The target is a DUF2505 domain-containing protein from Williamsia, or possibly one domain of it, and the binder is a 120-residue nanobody. Every structure here is predicted, and every binding outcome is computed from those structures rather than measured.

Target: MATKLQHTIEFPFGMAAYRKAISDPEYWSTLAVGSDKAPGELESADITDTGAQIALIQKIPADKLPSAVTSMIPGDLAIHRTVSIEFTSDDRSAGTFDATVNGAPATTSGTIEATGAEKCSIAFTGEVTVRIPLIGGKIEKMIAENMRTLFEAERDFTIAWHDEHP

Starting nanobody: ELQLVESGGGLVQAGGSLTVSCAASGDTIDDYILGWSRQAPGKERELVAEIDSDSDNNYADTVKGRFTISRDNAKNTLYLQMNSLKPEDTAMYYCAALKLFPDWSPRFHWGQGTQVTVSG

Computed backbone of the complex, before any changes:
């Protein structure tokens, strides 16, 4: 069965500043690298006046995985993440996200809704499905929690980016 | 090849206790994730409990606090201790073993099941 994923992040600035940040390719390449422990990479960024199409690889360090996984699957997990964003108005954007682990029978997908002219709020809504006997549900919950952690880290990163790129 | 045989099922009064066992042969269980599932008449098979190779456990909400899964790798045996049994626990109980390879391909085995019937 699928595990639901719902999470909201909020910025101390509005949609215009958010849009400025995510319209910069360096934002995405810097975001993708992430932490020193498990660095990722940007695979592609196609940014236009109307939106963005992003593909990147992010890592889950082995020490944050359940032992049921690490006892059988060596090393860090690589998540291939795609993000599609459309700027639907000056104070709203809509999009989708997908995440997969190469070779794993696991999918994550959902929608992204950003709103707020004065304070931007982003709502992520989706689900995680893992088709592995016995442990699929446990892995779904781990992925969902990791995705929430990634969204929170993205919030913090974006605030720092804004402070450094006035 | 790993073979799994359940035993210990039977008829028990509501509120009673029962232990079911799963004896493994043909391979050792040391590296497997092990579990118990059950299927009641007219219902889908559901996961009851699982235990990984490091003895971390997980339980269905319907059995938490009443059932205990354990493994004895030296005896190549998996156990399910069932306490405070209810008529709703009546089902065929199956043991299972899972090994994942680095490419995520599963090696998965079921037993033939043991019947647990809770009366009253």
């Amino acid at each position: 069965m699928a595990t639901k994923l719902q999470h909201t992040i909020e910025f101390p600035f509005g949609m215009a500043a958010y849009r400025k940040a995510i319209s910069d390719p360096e934002y995405w390449s810097t975001l993708a690298v992430g932490s020193d422990k498990a660095p990722g990479e940007l695979e592609s960024a196609d940014i236009t006046d109307t939106g963005a199409q992003i593909a990147l690889i992010q890592k889950i360090p082995a020490d944050k995985l359940p032992s049921a996984v690490t006892s059988m699957i060596p090393g860090d997990l690589a998540i291939h993440r795609t993000v599609s964003i459309e700027f639907t108005s000056d104070d709203r954007s809509a999009g989708t996200f997908d995440a997969t682990v190469n070779g794993a029978p696991a999918t994550t997908s959902g929608t992204i809704e950003a709103t707020g002219a004065e304070k931007c709020s982003i709502a992520f809504t989706g689900e995680v499905t893992v088709r592995i006997p016995l442990i699929g549900g446990k892995i779904e919950k781990m992925i969902a929690e990791n995705m929430r952690t990634l969204f929170e880290a993205e919030r913090d990163f974006t605030i720092a980016w804004h402070d450094e790129h006035p | 090849e790993l073979q799994l045989v359940e035993s210990g099922g039977g008829l028990v009064q509501a509120g009673g206790s029962l232990t079911v066992s799963c004896a493994a042969s043909g391979d050792t269980i040391d590296d497997y994730i092990l579990g118990w599932s059950r299927q009641a008449p007219g219902k889908e098979r559901e996961l009851v409990a699982e235990i990984d190779s490091d003895s971390d456990n997980n339980y269905a909400d319907t059995v938490k606090g009443r059932f205990t899964i354990s493994r004895d790798n030296a005896k190549n045996t998996l156990y399910l201790q069932m306490n405070s049994l209810k008529p709703e626990d009546t089902a065929m109980y199956y043991c299972a073993a899972l090994k994942l390879f680095p490419d995520w391909s599963p090696r998965f085995h079921w037993g033939q099941g043991t019947q647990v019937t809770v009366s009253g």

The site is largely hydrophobic. It brings together a helix spanning Ser67 to Met72, nearby Ile73 and Leu77, and the loops from Val101 to Pro105 and Arg131 to Ile135. Lys138 adds a positive charge.

With each chain numbered sequentially, the starting nanobody meets this site through Ile33 in CDR1, framework Leu47, acidic residues in CDR2 and nonpolar residues in CDR3. Each step changes the template, meaning the best design so far.

## Step 1: I33L+L98W+P102W

The I33L+L98W+P102W variant shows greatly reduced predicted binding. In the template, binder Ile33 rests against target Ala68, Met72 and Ile135, Leu98 against target Leu134 and Ile135, and Pro102 against target Pro74. The variant cannot be placed reliably. The bulky tryptophans may crowd the interface, but their effects cannot be separated from that of the leucine.

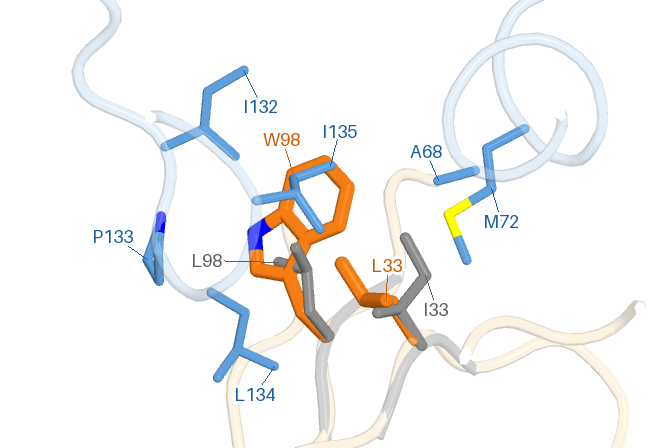
I33L and L98W, overlaid on the template's pose near target Ala68, Met72 and Ile132 to Ile135, with old side chains gray, new ones orange and target residues blue. In every panel, a dashed line is a polar contact in that particular model; the text goes by what most predictions agree on, which may be fewer bonds.

## Step 2: S53N+A96L+F101V

For mutant S53N+A96L+F101V, modelled binding is sharply diminished. Binder Ser53 and Phe101 only graze the target, whereas Ala96 sits against target Leu134. No dependable pose emerges afterward. Leucine may be too large for the space alanine fills, though that change is not tested alone.

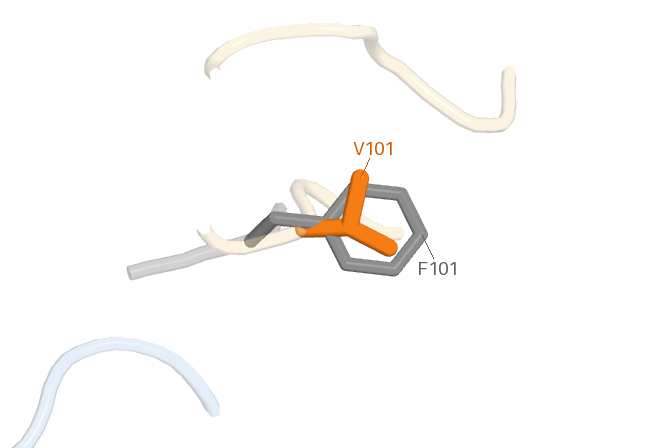
F101V, overlaid on the template's pose, with no target residue close enough to draw.

## Step 3: D52I+D56N+F101P

In silico, the D52I+D56N+F101P variant's affinity declines steeply relative to the template. Binder Asp52 and Asp56 both hydrogen-bond to target Ser67, and Asp52 also bonds to the backbone of target Ala68. Isoleucine's side chain cannot make such bonds, and proline could distort CDR3. Either might explain why the variant's placement is uncertain.

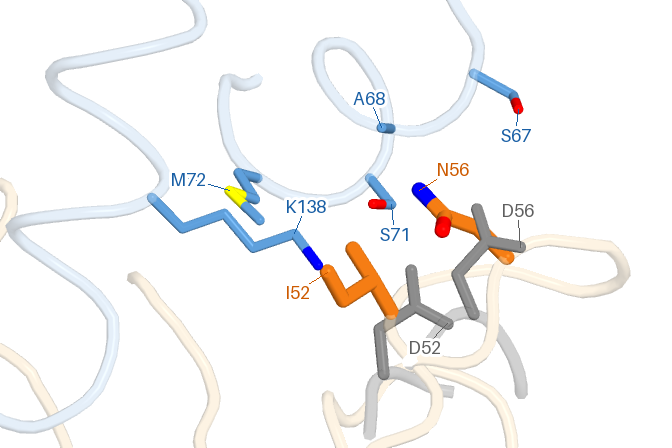
D52I and D56N near target Ser67, Ala68 and Lys138.

## Step 4: I33T+F101Q+W104F

The I33T+F101Q+W104F variant is predicted to bind much more weakly. The template's Trp104 spreads across target Ile73, Leu77, Gly103, Ala104 and Ile132. Phenylalanine offers a smaller ring, while threonine at binder position 33 brings a hydroxyl to a nonpolar patch. Lost hydrophobic contact is a plausible cause, but there is no trustworthy pose to confirm it.

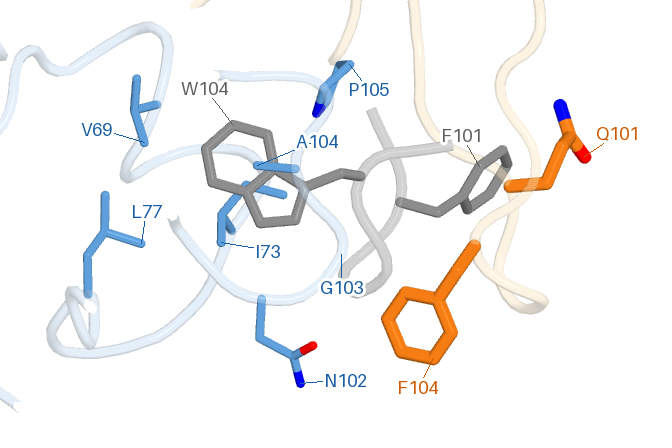
W104F and F101Q, overlaid on the template's pose near target Ile73, Leu77 and Asn102 to Pro105.

## Step 5: D54L+D56N+L98I

With D54L+D56N+L98I, computed binding is greatly diminished. In the template, binder Asp54 brushes target Ser67, Asp56 hydrogen-bonds to it, and Leu98 meets target Leu134 and Ile135. The variant has no clear binding position. Removing negative charge from CDR2 could matter, as could isoleucine's branching close to the backbone.

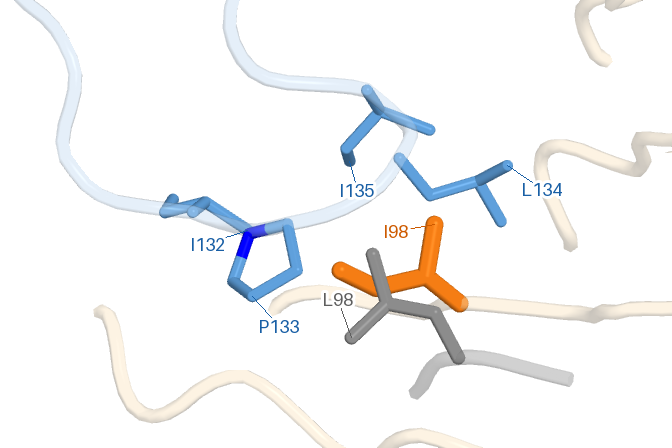
L98I beside target Ile132, Pro133, Leu134 and Ile135.

## Step 6: D31G+L98D+L100G

The D31G+L98D+L100G variant's predicted affinity falls far below the template's. Binder Asp31 is peripheral, but Leu98 and Leu100 together cover target Met72, Ile73, Ile132, Leu134 and Ile135. Trading one leucine for a charge and the other for glycine probably suits this oily surface poorly, and no reliable complex results.

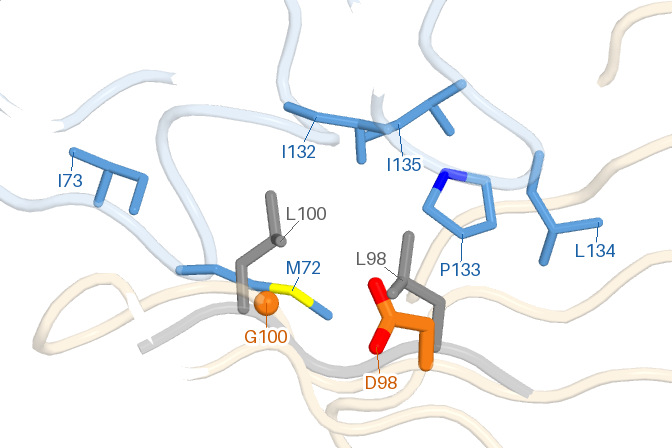
L98D and L100G, overlaid on the template's pose near target Met72, Ile73 and Ile132 to Ile135.

## Step 7: F101M

The F101M variant shows essentially unchanged predicted binding. Binder Phe101 skims target Met72 and Ile73, and methionine skims only Ile73. The ring therefore seems to contribute little that another nonpolar side chain cannot. The starting design remains the template.

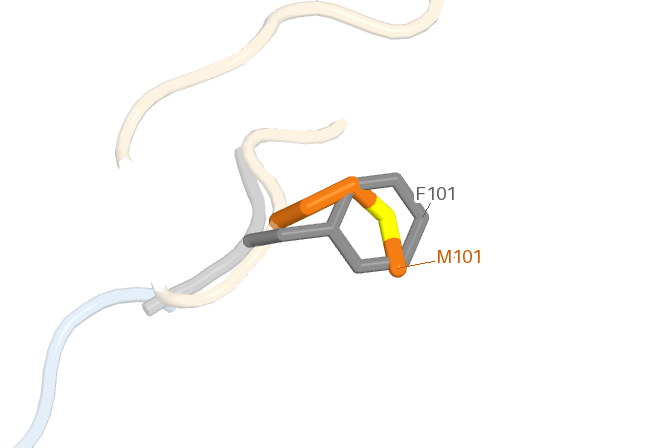
F101M, with no target residue near enough to appear.

## Step 8: K99M+L100F+F108Y

For mutant K99M+L100F+F108Y, expected binding drops sharply. The template's Lys99 hardly reaches target Met72, while its Leu100 nestles among target Met72, Ile73 and Ile132, and its Phe108 lies on target Pro133 and Leu134. A ring at position 100 or an added hydroxyl at 108 may fit badly, but the variant's pose is too uncertain to tell.

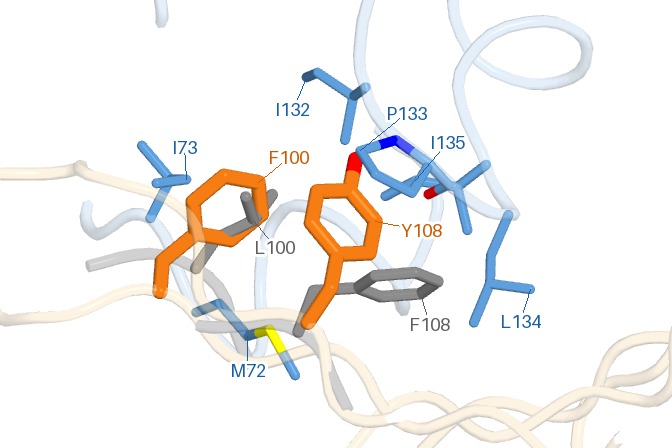
L100F and F108Y, overlaid on the template's pose near target Met72, Ile73, Pro133 and Leu134.

## Step 9: F108L

In silico, the F108L variant's affinity improves over the template. Binder Leu108 keeps phenylalanine's contact with target Pro133 but loses the one with Leu134 in this model, while binder Pro106 now also reaches Pro133. The smaller side chain may let CDR3 settle more comfortably against the target loop. F108L is carried forward.

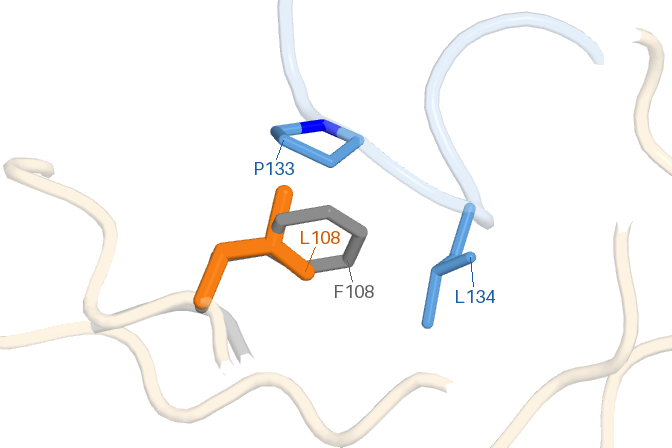
F108L beside target Pro133 and Leu134.

## Step 10: I33F+S53L+P106Y

The I33F+S53L+P106Y variant shows improved predicted binding. Binder Phe33 keeps target Ala68 and Ile135 and trades Met72 for Val69. Where binder Ser53 only brushed target Ser71, leucine lies against Ala68 and Met72. Binder Tyr106 touches target Ile132 as well as Pro133.

The binder's Leu98 and Leu100 shuffle partners, and its Asp52 loses the hydrogen bond to target Ser67. Added nonpolar contact may outweigh that loss, though no single change can take the credit. All three join the template.

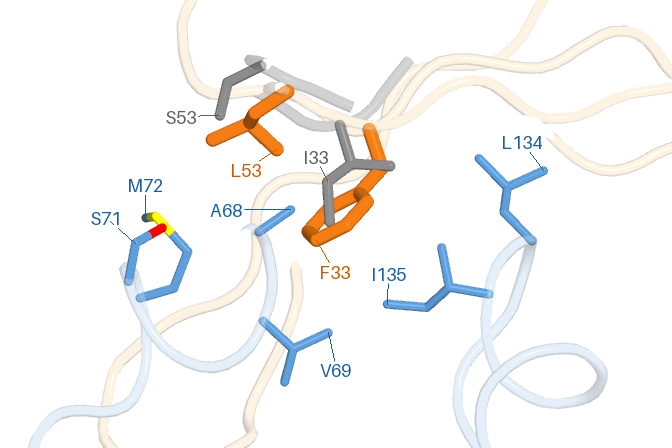
I33F and S53L near target Ala68, Val69, Met72 and Ile135.

## Step 11: L34E+G35F+W104Q

With L34E+G35F+W104Q, modelled binding is greatly diminished, and the pose shifts. The template's Trp104 reaches from target Val69, Ile73 and Leu77 across to Gly103, Ala104, Pro105 and Ile132, but glutamine retains only Ala104. Binder positions 34 and 35 originally graze target Leu134. Afterward, Phe35 meets target Ile135 and Glu34 has no consistent partner.

Losing the tryptophan probably hurts. Position 34 usually points into a nanobody's core, so a charge there may add to the cost.

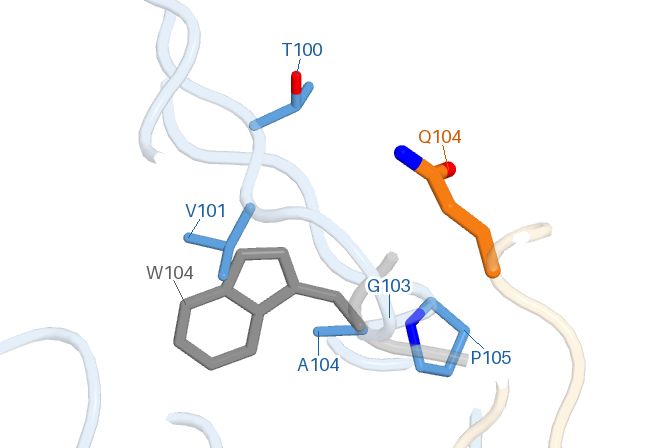
W104Q near target Val101, Gly103, Ala104 and Pro105, with the template overlaid on the new pose.

## Step 12: W104G

The W104G variant's computed affinity declines relative to the template. The broad footprint of binder Trp104 shrinks to faint contact with target Met72 and Gly103. The binder's Leu98 and Leu100 pick up contacts, but its Asp56 loses a salt bridge to target Lys138. This isolated change shows that the tryptophan matters in the model, probably because its large ring links separate parts of the site.

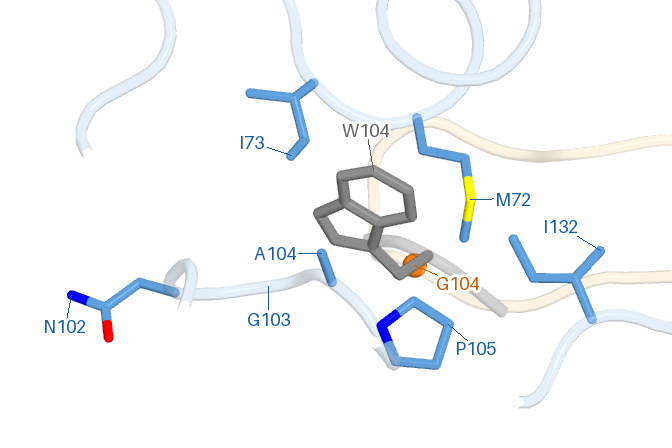
W104G near target Met72, Ile73, Asn102 to Pro105 and Ile132.

## Step 13: N58D+F101R+W104G

The N58D+F101R+W104G variant shows greatly reduced predicted binding. Binder position 58 goes from brushing target Lys138 to resting on it and forming a salt bridge with target Lys141. However, neither Arg101 nor Gly104 in the binder holds a steady contact. The drop exceeds that of W104G alone, suggesting that one or both of the other changes add a cost despite the new salt bridge.

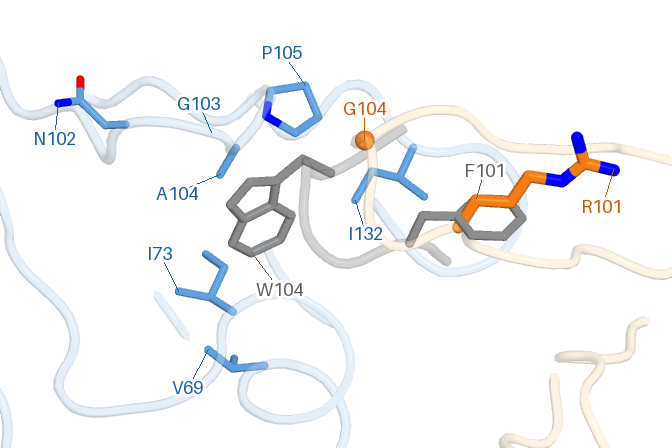
W104G and F101R, with target Val69, Ile73, Asn102 to Pro105 and Ile132.

## Step 14: F33I+P102Y+Y106R

For mutant F33I+P102Y+Y106R, predicted binding is enhanced. Binder position 33 returns to isoleucine, giving up target Ala68 and Val69 to sit on Leu134 and Ile135. Binder Tyr102 lies along target Ser71, Met72 and Ile73, where proline made only glancing contact. Binder Arg106 leaves target Ile132 and Pro133 for Pro105 and a hydrogen bond to the Arg131 backbone.

A backbone hydrogen bond also appears between binder Asp103 and target Met72. Together these contacts may anchor CDR3 more firmly, and all three changes are kept.

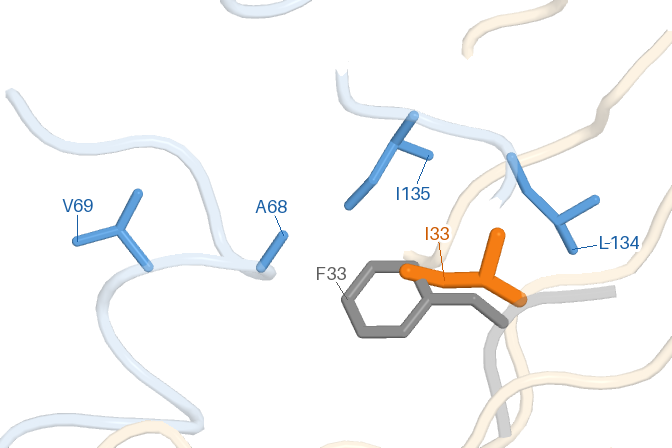
F33I near target Ala68, Val69, Leu134 and Ile135.

## Step 15: G35D+D52N+L108K

In silico, the G35D+D52N+L108K variant's affinity falls far below the template's. Binder Gly35 and Leu108 both lie by target Leu134, so the replacements bring charges to a hydrophobic spot. Asparagine also removes the charge behind binder Asp52's current salt bridge with target Lys138. Any of these could explain the lack of a dependable pose, and the template stands.

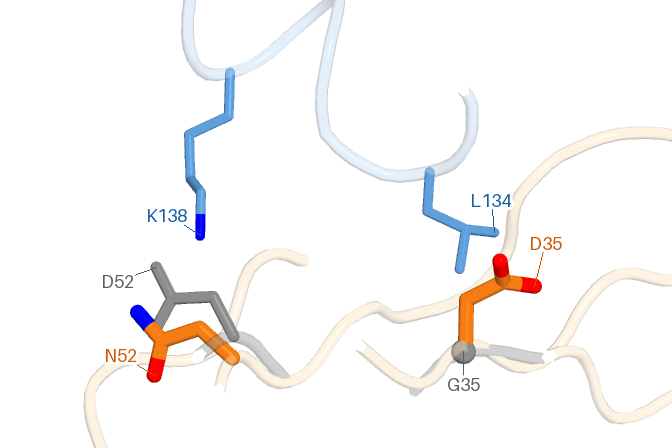
D52N and G35D, overlaid on the template's pose near target Leu134 and Lys138.

## What the predictions favor

The best design overall comes from step 14. It differs from the start by S53L+P102Y+P106R+F108L, is predicted to bind far better, and has a confidently modelled interface.

Final nanobody: ELQLVESGGGLVQAGGSLTVSCAASGDTIDDYILGWSRQAPGKERELVAEIDLDSDNNYADTVKGRFTISRDNAKNTLYLQMNSLKPEDTAMYYCAALKLFYDWSRRLHWGQGTQVTVSG

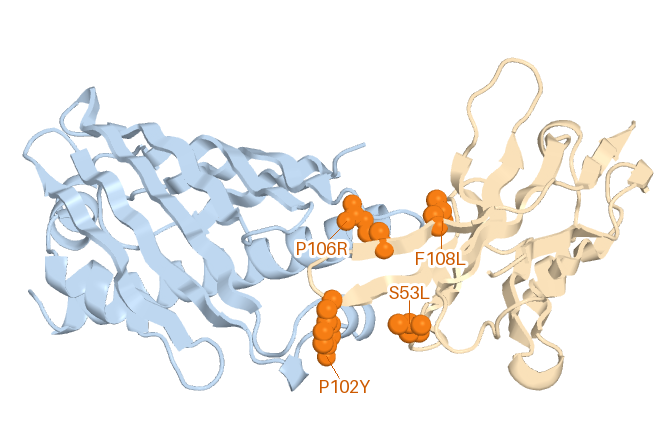
The final complex, with the target pale blue, the binder pale orange and side chains that differ from the start as orange spheres.

The predictions favor a hydrophobic center with polar contacts around it. Binder Ile33, Leu47, Ala96, Leu98 and Leu108 surround the target's Pro133 to Ile135 stretch, with leucine preferred over phenylalanine at 108. Binder Trp104 supplies a large ring between target Ile73, Leu77 and the Val101 to Pro105 loop. Binder Leu53, Leu100 and Tyr102 cover the target helix.

At the edges, the favored design has acidic Glu50 and Asp52 facing target Lys138, Asp54 bonding to target Ser67, and Arg106 reaching the target backbone. Binder position 101 accepts either phenylalanine or methionine.

The clearest thing to avoid is stripping away the Trp104 side chain. Evidence from combined changes is less direct, but it also argues against placing charges beside target Leu134, adding bulk at binder positions 96, 98 and 100, and neutralizing the CDR2 aspartates.